The binder covered a surface of its target, a DUF1491 family protein from Pseudomonadota, where β-strands lay between helices. Nonpolar side chains ran through this patch, with charged ones around them. All structures and binding outcomes described here came from computation, not experiment.

Target sequence: MSVLKTKFWVDALIRRAELGLASVYVIRRGDEDAGSVLVKVVVDRSLAQLYVPARDDQGERVWSRRAETDEASLDAWCHKRADQDPDLWVIEIEDRHGRHFLTEPVELPGPG

Starting minibinder, 67 residues: QEFRNSLREAFFERYRRIGDREGFVEFVELQLPFVSESAIDEIFRDFQEVVKSGSPEAFFDFLRRYQ

The predicted pose of the binder on its target:
Amino acid sequence: MSVLKTKFWVDALIRRAELGLASVYVIRRGDEDAGSVLVKVVVDRSLAQLYVPARDDQGERVWSRRAETDEASLDAWCHKRADQDPDLWVIEIEDRHGRHFLTEPVELPGPG
Amino acid sequence: QEFRNSLREAFFERYRRIGDREGFVEFVELQLPFVSESAIDEIFRDFQEVVKSGSPEAFFDFLRRYQ
Repeated sequence: MSVLKTKFWVDALIRRAELGLASVYVIRRGDEDAGSVLVKVVVDRSLAQLYVPARDDQGERVWSRRAETDEASLDAWCHKRADQDPDLWVIEIEDRHGRHFLTEPVELPGPG
Repeated sequence: QEFRNSLREAFFERYRRIGDREGFVEFVELQLPFVSESAIDEIFRDFQEVVKSGSPEAFFDFLRRYQ
């Protein structure tokens, strides 16, 4: 059980991004206590990245970065996931350096 | 139409309908959680002008201004 409500976690992400001079939008509000969160980072018109919650082979929480980098494909994925999960949050970060401001490890896409 | 900005379009359409202060306070708590409560009425007036324009670009510029 999480000690930190999802809303507080989201606010902390917003704070970190603001301090880093990135822009953040809560595109979709999810469940404030226990909602899952998707984080999309928009670098420019040709590059975006989507971070999806996952578990590593030890069961620890990680972020899985989607392989797609075009915003339209990532948005479609987000819409499909949101249709299936009413508790889902979708956060968009705009940052030209591609920073995501996440605090858990990130697993990059690959054949694995 | 390109599918590129569908999340942003849905986001703008959802929130441009806020027409009263109570709804705006809830929006600020979500989107701009670190804005001072004393500034809310000033920001609400700016928000009303922005959504009246009908421009998604102006809406996102508004959000960037107050972050």

In the binder's first helix, L7 and F11 lay against target I27, while R8 formed salt bridges with target E92 and E94. In its second helix, L30 reached target W89 and Q31 hydrogen-bonded to the backbone of target V26. Binder P33 and F34 covered target D11 and I14, and binder F60, L63 and R64 gathered around target Y25.

## Variant 1: N5G + E29R

N5G + E29R was predicted to strengthen binding over the starting design. Binder N5 had grazed target E71 and D75, and glycine grazed H79 instead. Binder position 29 kept its backbone hydrogen bond to target K7 despite the charge reversal. These small differences did not explain the gain. The variant became the best design so far.

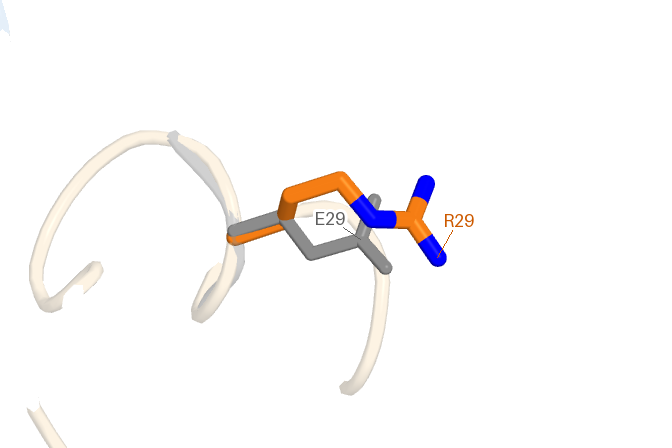
E29R, with the old side chain gray and the new one orange; target residues, blue in close-ups, were too distant to draw here. Here and below, any dashes link polar atoms that lie close in one sampled model; the text follows the consensus of the predictions, so the two can differ.

## Variant 2: E2N + L7P + F34W

E2N + L7P + F34W was strongly disfavored by the calculation, and no reliable complex emerged. Binder L7 had nestled among target I27, K40, D75, C78 and H79, binder F34 had covered target D11, I14 and R15, and binder E2 had lacked a steady partner. Proline, which has no backbone NH, may have disturbed the first helix, though the bulky tryptophan could also have contributed.

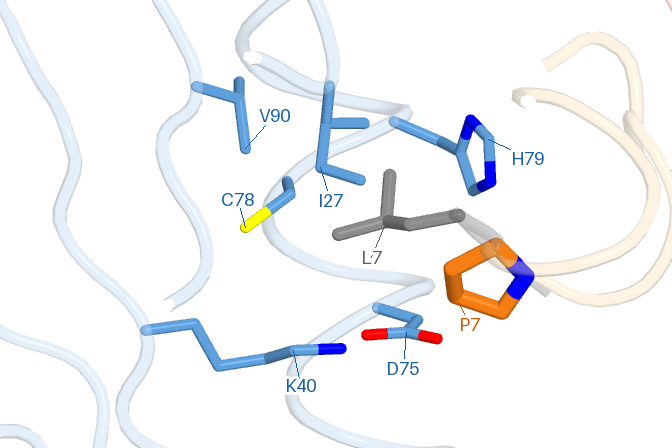
L7P, laid onto the earlier design's pose, with target I27, K40, D75, C78 and H79.

## Variant 3: F11L + I18V

With F11L + I18V, predicted affinity increased. Binder F11 had spanned target Y25, V26 and I27, whereas leucine touched only I27. Binder position 18 remained without a lasting contact, and binder F3 newly rested on target H79. The smaller leucine perhaps let the helix settle better, but neither swap was tested alone. Both were carried forward into the best design so far.

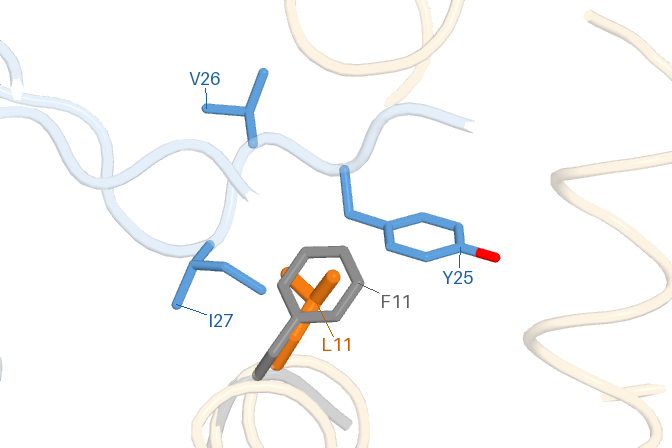
F11L beside target Y25, V26 and I27.

## Variant 4: L11M + Q67W

L11M + Q67W was predicted to weaken binding greatly, leaving the binder's placement uncertain. Binder Q67 had leaned on target E18 and hydrogen-bonded to the backbone of target V24. A large indole may have fitted poorly where that slender amide had been, or flexible methionine may have covered target I27 less well than leucine.

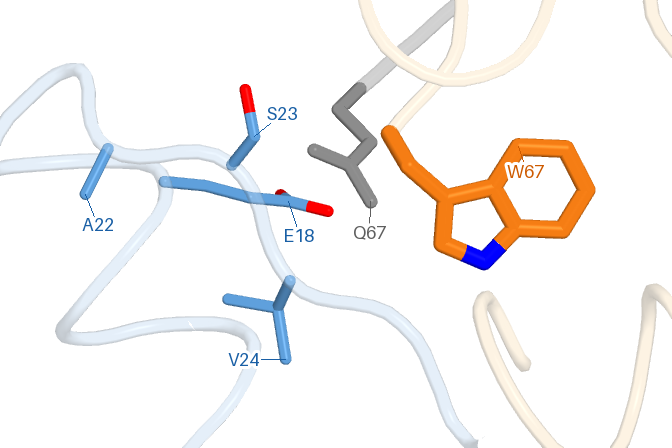
Q67W, laid onto the earlier design's pose, with target E18, A22, S23 and V24.

## Variant 5: S6A + R29L

Predicted affinity fell sharply with S6A + R29L, and no convincing bound arrangement was found. Binder S6 had only brushed target D75. Binder R29, however, had by now come to lie against target K7 and form a salt bridge with target E32. Leucine could not supply that charge pairing, making it the likelier cause.

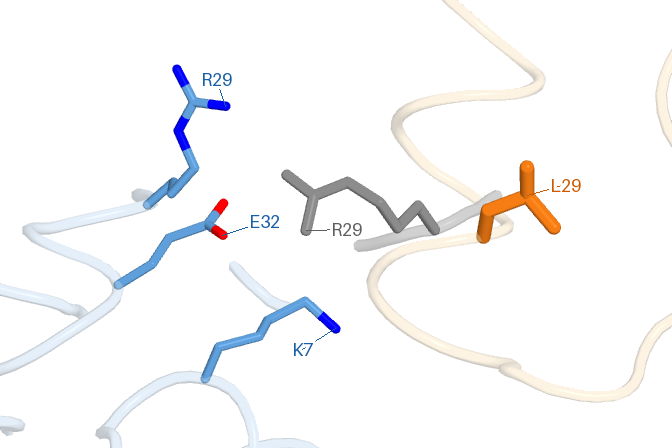
R29L, laid onto the earlier design's pose, with target K7, R29 and E32.

## Variant 6: E26P + R64Q

The calculation disfavored E26P + R64Q. Binder E26 had formed a salt bridge with target R29, and proline found no steady partner. Glutamine at binder position 64 kept the hydrogen bond to target Y25 and added one to S23, but lost the salt bridge to E94. New contacts, including binder R4 pairing with target D83, apparently did not compensate.

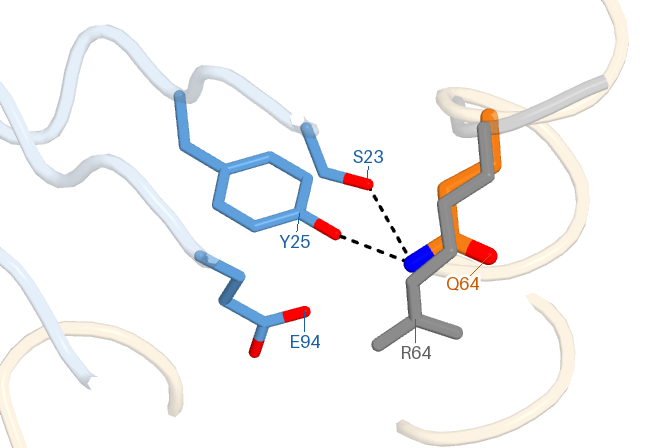
R64Q beside target S23, Y25 and E94.

## Variant 7: L11Q + R64I

L11Q + R64I greatly decreased predicted affinity, and the binder could not be placed reliably. Glutamine brought a polar amide to the position that had covered nonpolar target I27. Isoleucine could offer neither arginine's hydrogen bond to target Y25 nor its salt bridge to E94. Either mismatch could have accounted for the result.

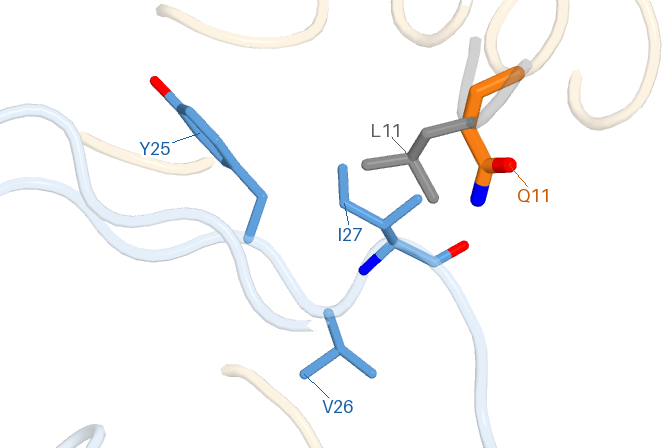
L11Q, laid onto the earlier design's pose, with target Y25, V26 and I27.

## Variant 8: L11V + L30V

L11V + L30V was predicted to weaken binding substantially. Binder V11 still touched target I27, but binder V30 lost leucine's contacts with target K7 and W89, resting on target V26 and R29. Valine's shorter reach and lower helix propensity probably mattered, even though both positions stayed nonpolar.

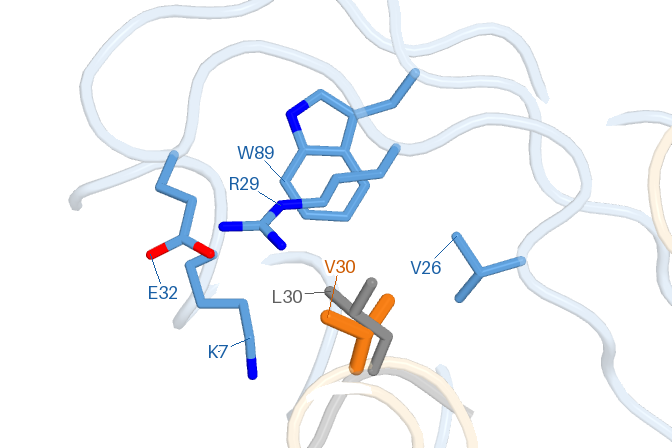
L30V among target K7, V26, R29, E32 and W89.

## Variant 9: L7Y + R64N

The calculation heavily disfavored L7Y + R64N and gave no trustworthy complex. Tyrosine may have been too large for the space binder L7 had filled between target I27 and the helix bearing C78. Asparagine, short and neutral, also could not replace the salt bridge from binder R64 to target E94.

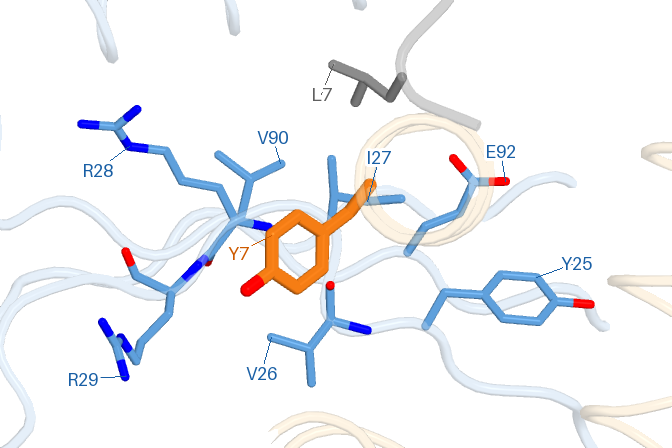
L7Y, laid onto the earlier design's pose, with target Y25 through R29, V90 and E92.

## Variant 10: R29K + F34H

With R29K + F34H, predicted affinity decreased steeply. Lysine kept the backbone hydrogen bond to target K7 but lost the salt bridge to target E32, suggesting that positive charge alone was insufficient. Histidine stayed against target R15 and hydrogen-bonded to the backbone of D11, but left I14. Its smaller, more polar ring plausibly suited that nonpolar side chain less well.

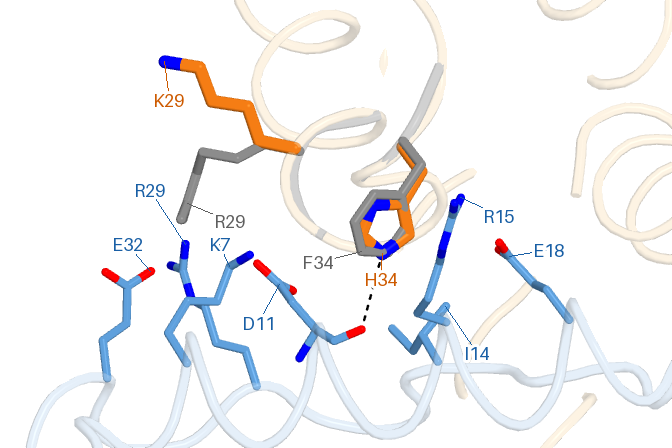
F34H and R29K with target K7, D11, I14, R15 and E32.

## Variant 11: F3G + Y15A + G19K

F3G + Y15A + G19K was favored by the calculation. Glycine gave up the contact of binder F3 with target H79, and binder positions 15 and 19 had no steady partners before or after. Binder S6, meanwhile, gained a hydrogen bond to target H79 and a backbone hydrogen bond to D75. Removing the F3 ring may have made room for this, though no swap was isolated. All three passed into the best design so far.

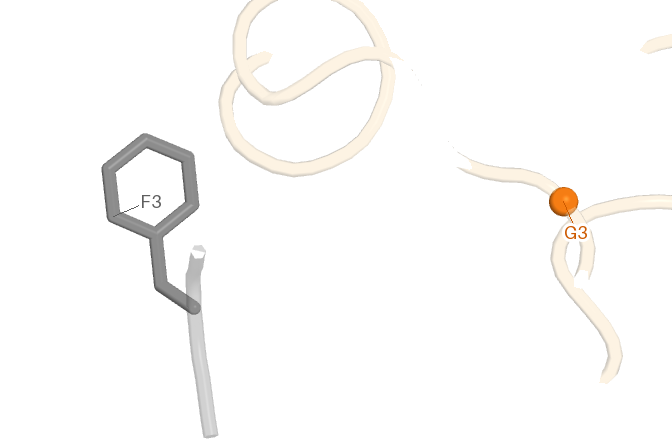
F3G, with the old binder laid onto the new pose and no target residue near enough to draw.

## Variant 12: A10K + F34Y

A10K + F34Y left predicted affinity essentially unchanged. Binder position 10 only skimmed target H79 with either side chain. Tyrosine preserved phenylalanine's contacts with target D11, I14 and R15 and added a hydrogen bond to the D11 backbone. The similar ring seemed tolerated, but the extra bond brought no evident benefit, and neither swap was kept.

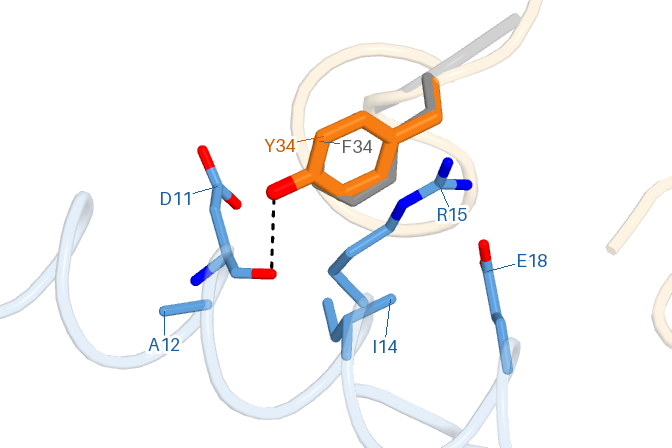
F34Y beside target D11, I14 and R15.

## Variant 13: L30A + F60Y

L30A + F60Y was predicted to weaken binding. Alanine still touched target R29 but, like valine earlier, no longer reached K7 or W89. Binder Y60 stayed on target Y25, extended to E92 and E94, and hydrogen-bonded to E92. The lost leucine packing may have outweighed these additions, although tyrosine's own effect remained unknown.

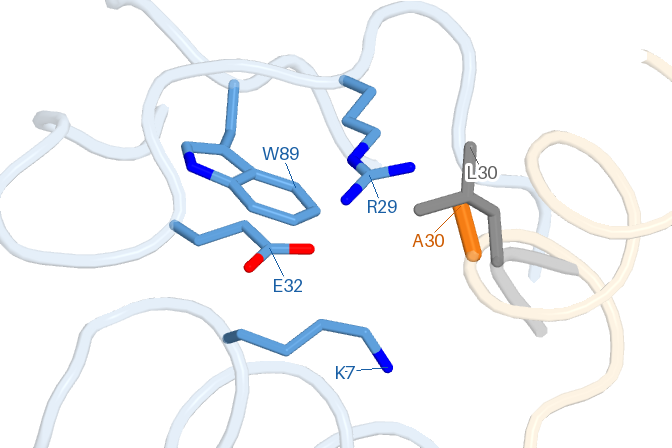
L30A with target K7, R29, E32 and W89.

## Variant 14: S6H + Q67L

S6H + Q67L brought a large decrease in predicted affinity. Histidine rested against target H79 without serine's hydrogen bonds to that residue and D75. Leucine shifted from target E18 to S23 and Y25, and the bond to the V24 backbone disappeared. Both swaps traded hydrogen bonding for packing, apparently a poor exchange despite new bonds from binder R14 and Q31 to the target strand.

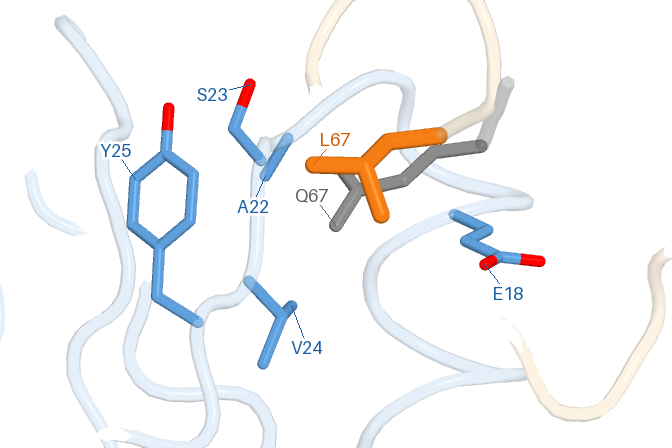
Q67L near target E18, S23, V24 and Y25.

## Variant 15: E26Q + Q67H

E26Q + Q67H was disfavored by the calculation. Histidine retained the contact with target E18 and the hydrogen bond to the V24 backbone, while adding packing against V24 and Y25. Neutral glutamine at binder position 26 lost the salt bridge to target R29, which seemed the more likely source of the decline.

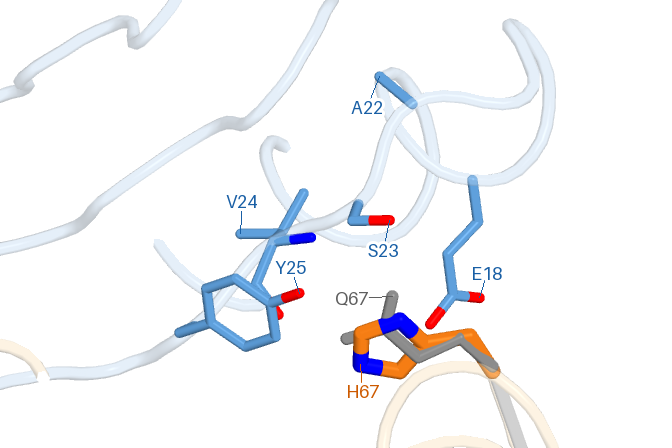
Q67H near target E18, S23, V24 and Y25.

## Variant 16: L11M + P33R + F60Y

L11M + P33R + F60Y was predicted to weaken binding severely. Binder M11 and Y60 stayed on target I27 and Y25, respectively. Binder P33 had sat against target D11 and I14; arginine instead formed salt bridges with D11 and E18 while approaching positively charged R15. Lost packing and charge repulsion may have outweighed those bridges, and binder R29 also lost its backbone hydrogen bond to target K7.

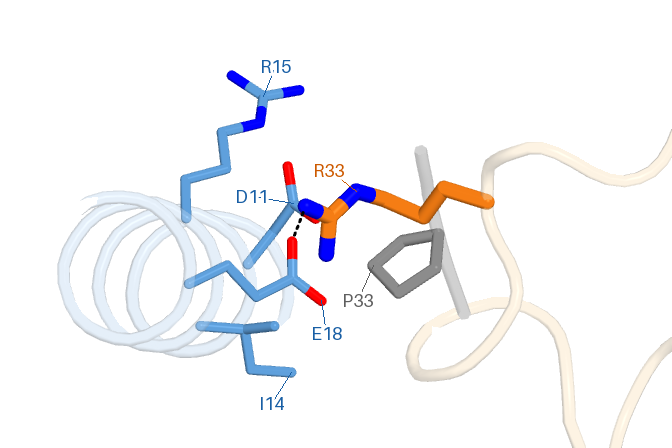
P33R with target D11, I14, R15 and E18.

## Variant 17: P33R + R64S

The calculation strongly disfavored P33R + R64S. Binder R33 again paired with target E18, lay near R15 and left I14. Serine kept the hydrogen bond to target Y25 but, like glutamine earlier, lost the bridge to E94. Hydrogen bonds from binder S6 and R29 also vanished, suggesting a disturbance well beyond the swapped positions.

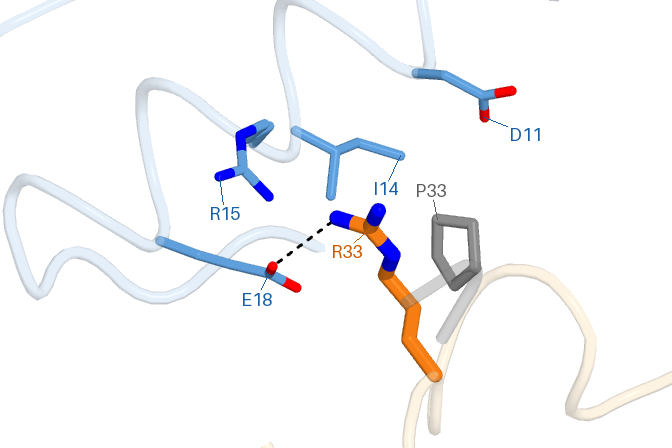
P33R in this variant, beside target D11, I14, R15 and E18.

## Variant 18: L7P + E26R

Predicted affinity dropped greatly with L7P + E26R. Proline touched target I27 and D75 but lost leucine's reach to K40, C78 and H79. Binder S6 lost its hydrogen bonds and binder L11 left target I27, consistent with a displaced first helix. Arginine at binder position 26 could not pair with the similarly charged target R29, which probably added to the loss.

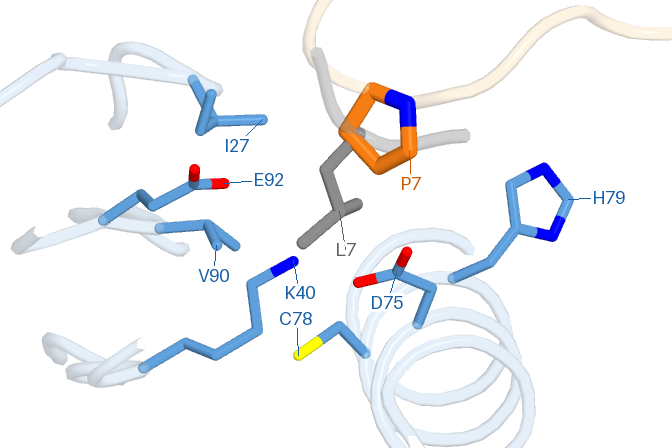
L7P among target I27, K40, D75, C78 and H79.

## The final design and what the predictions favored

The best design overall was variant 11, predicted to bind far more strongly than the start. It carried F3G + N5G + F11L + Y15A + I18V + G19K + E29R.

Final sequence: QEGRGSLREALFERARRVKDREGFVEFVRLQLPFVSESAIDEIFRDFQEVVKSGSPEAFFDFLRRYQ

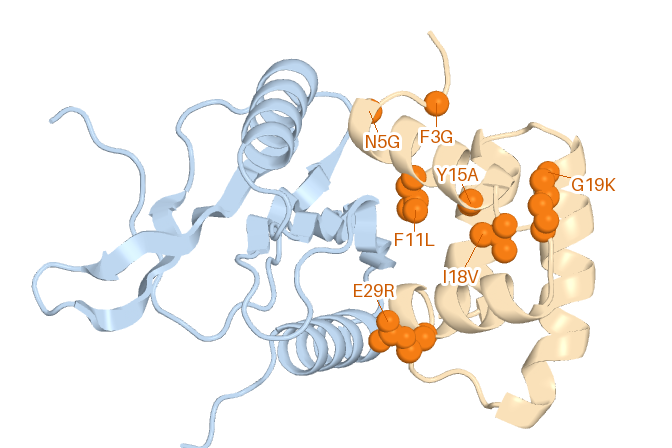
The final complex, with the target pale blue, the binder pale orange and side chains that differ from the start as orange spheres.

Because swaps always came in groups, preferences at single positions remained inferences. The predictions favored leucine at binder positions 7 and 11, against target I27, and at 30, reaching target W89. Over target I14, they favored binder P33 followed by phenylalanine or tyrosine. Binder F60 and L63 supplied nonpolar cover for target Y25.

Around this packing, the favored design matched charges: binder E26 with target R29, binder R29 with target E32, and binder R64 with target E94. Binder S6 hydrogen-bonded to target D75 and H79, and binder Q67 to the backbone of target V24. Binder R8, R14 and Q31 also made polar contacts but, like L63, were never varied.

The predictions disfavored variants that put proline into the binder's helices, shortened or enlarged its leucines at 7, 11 or 30, removed its salt bridges, or traded packing on target I14 for polar contacts.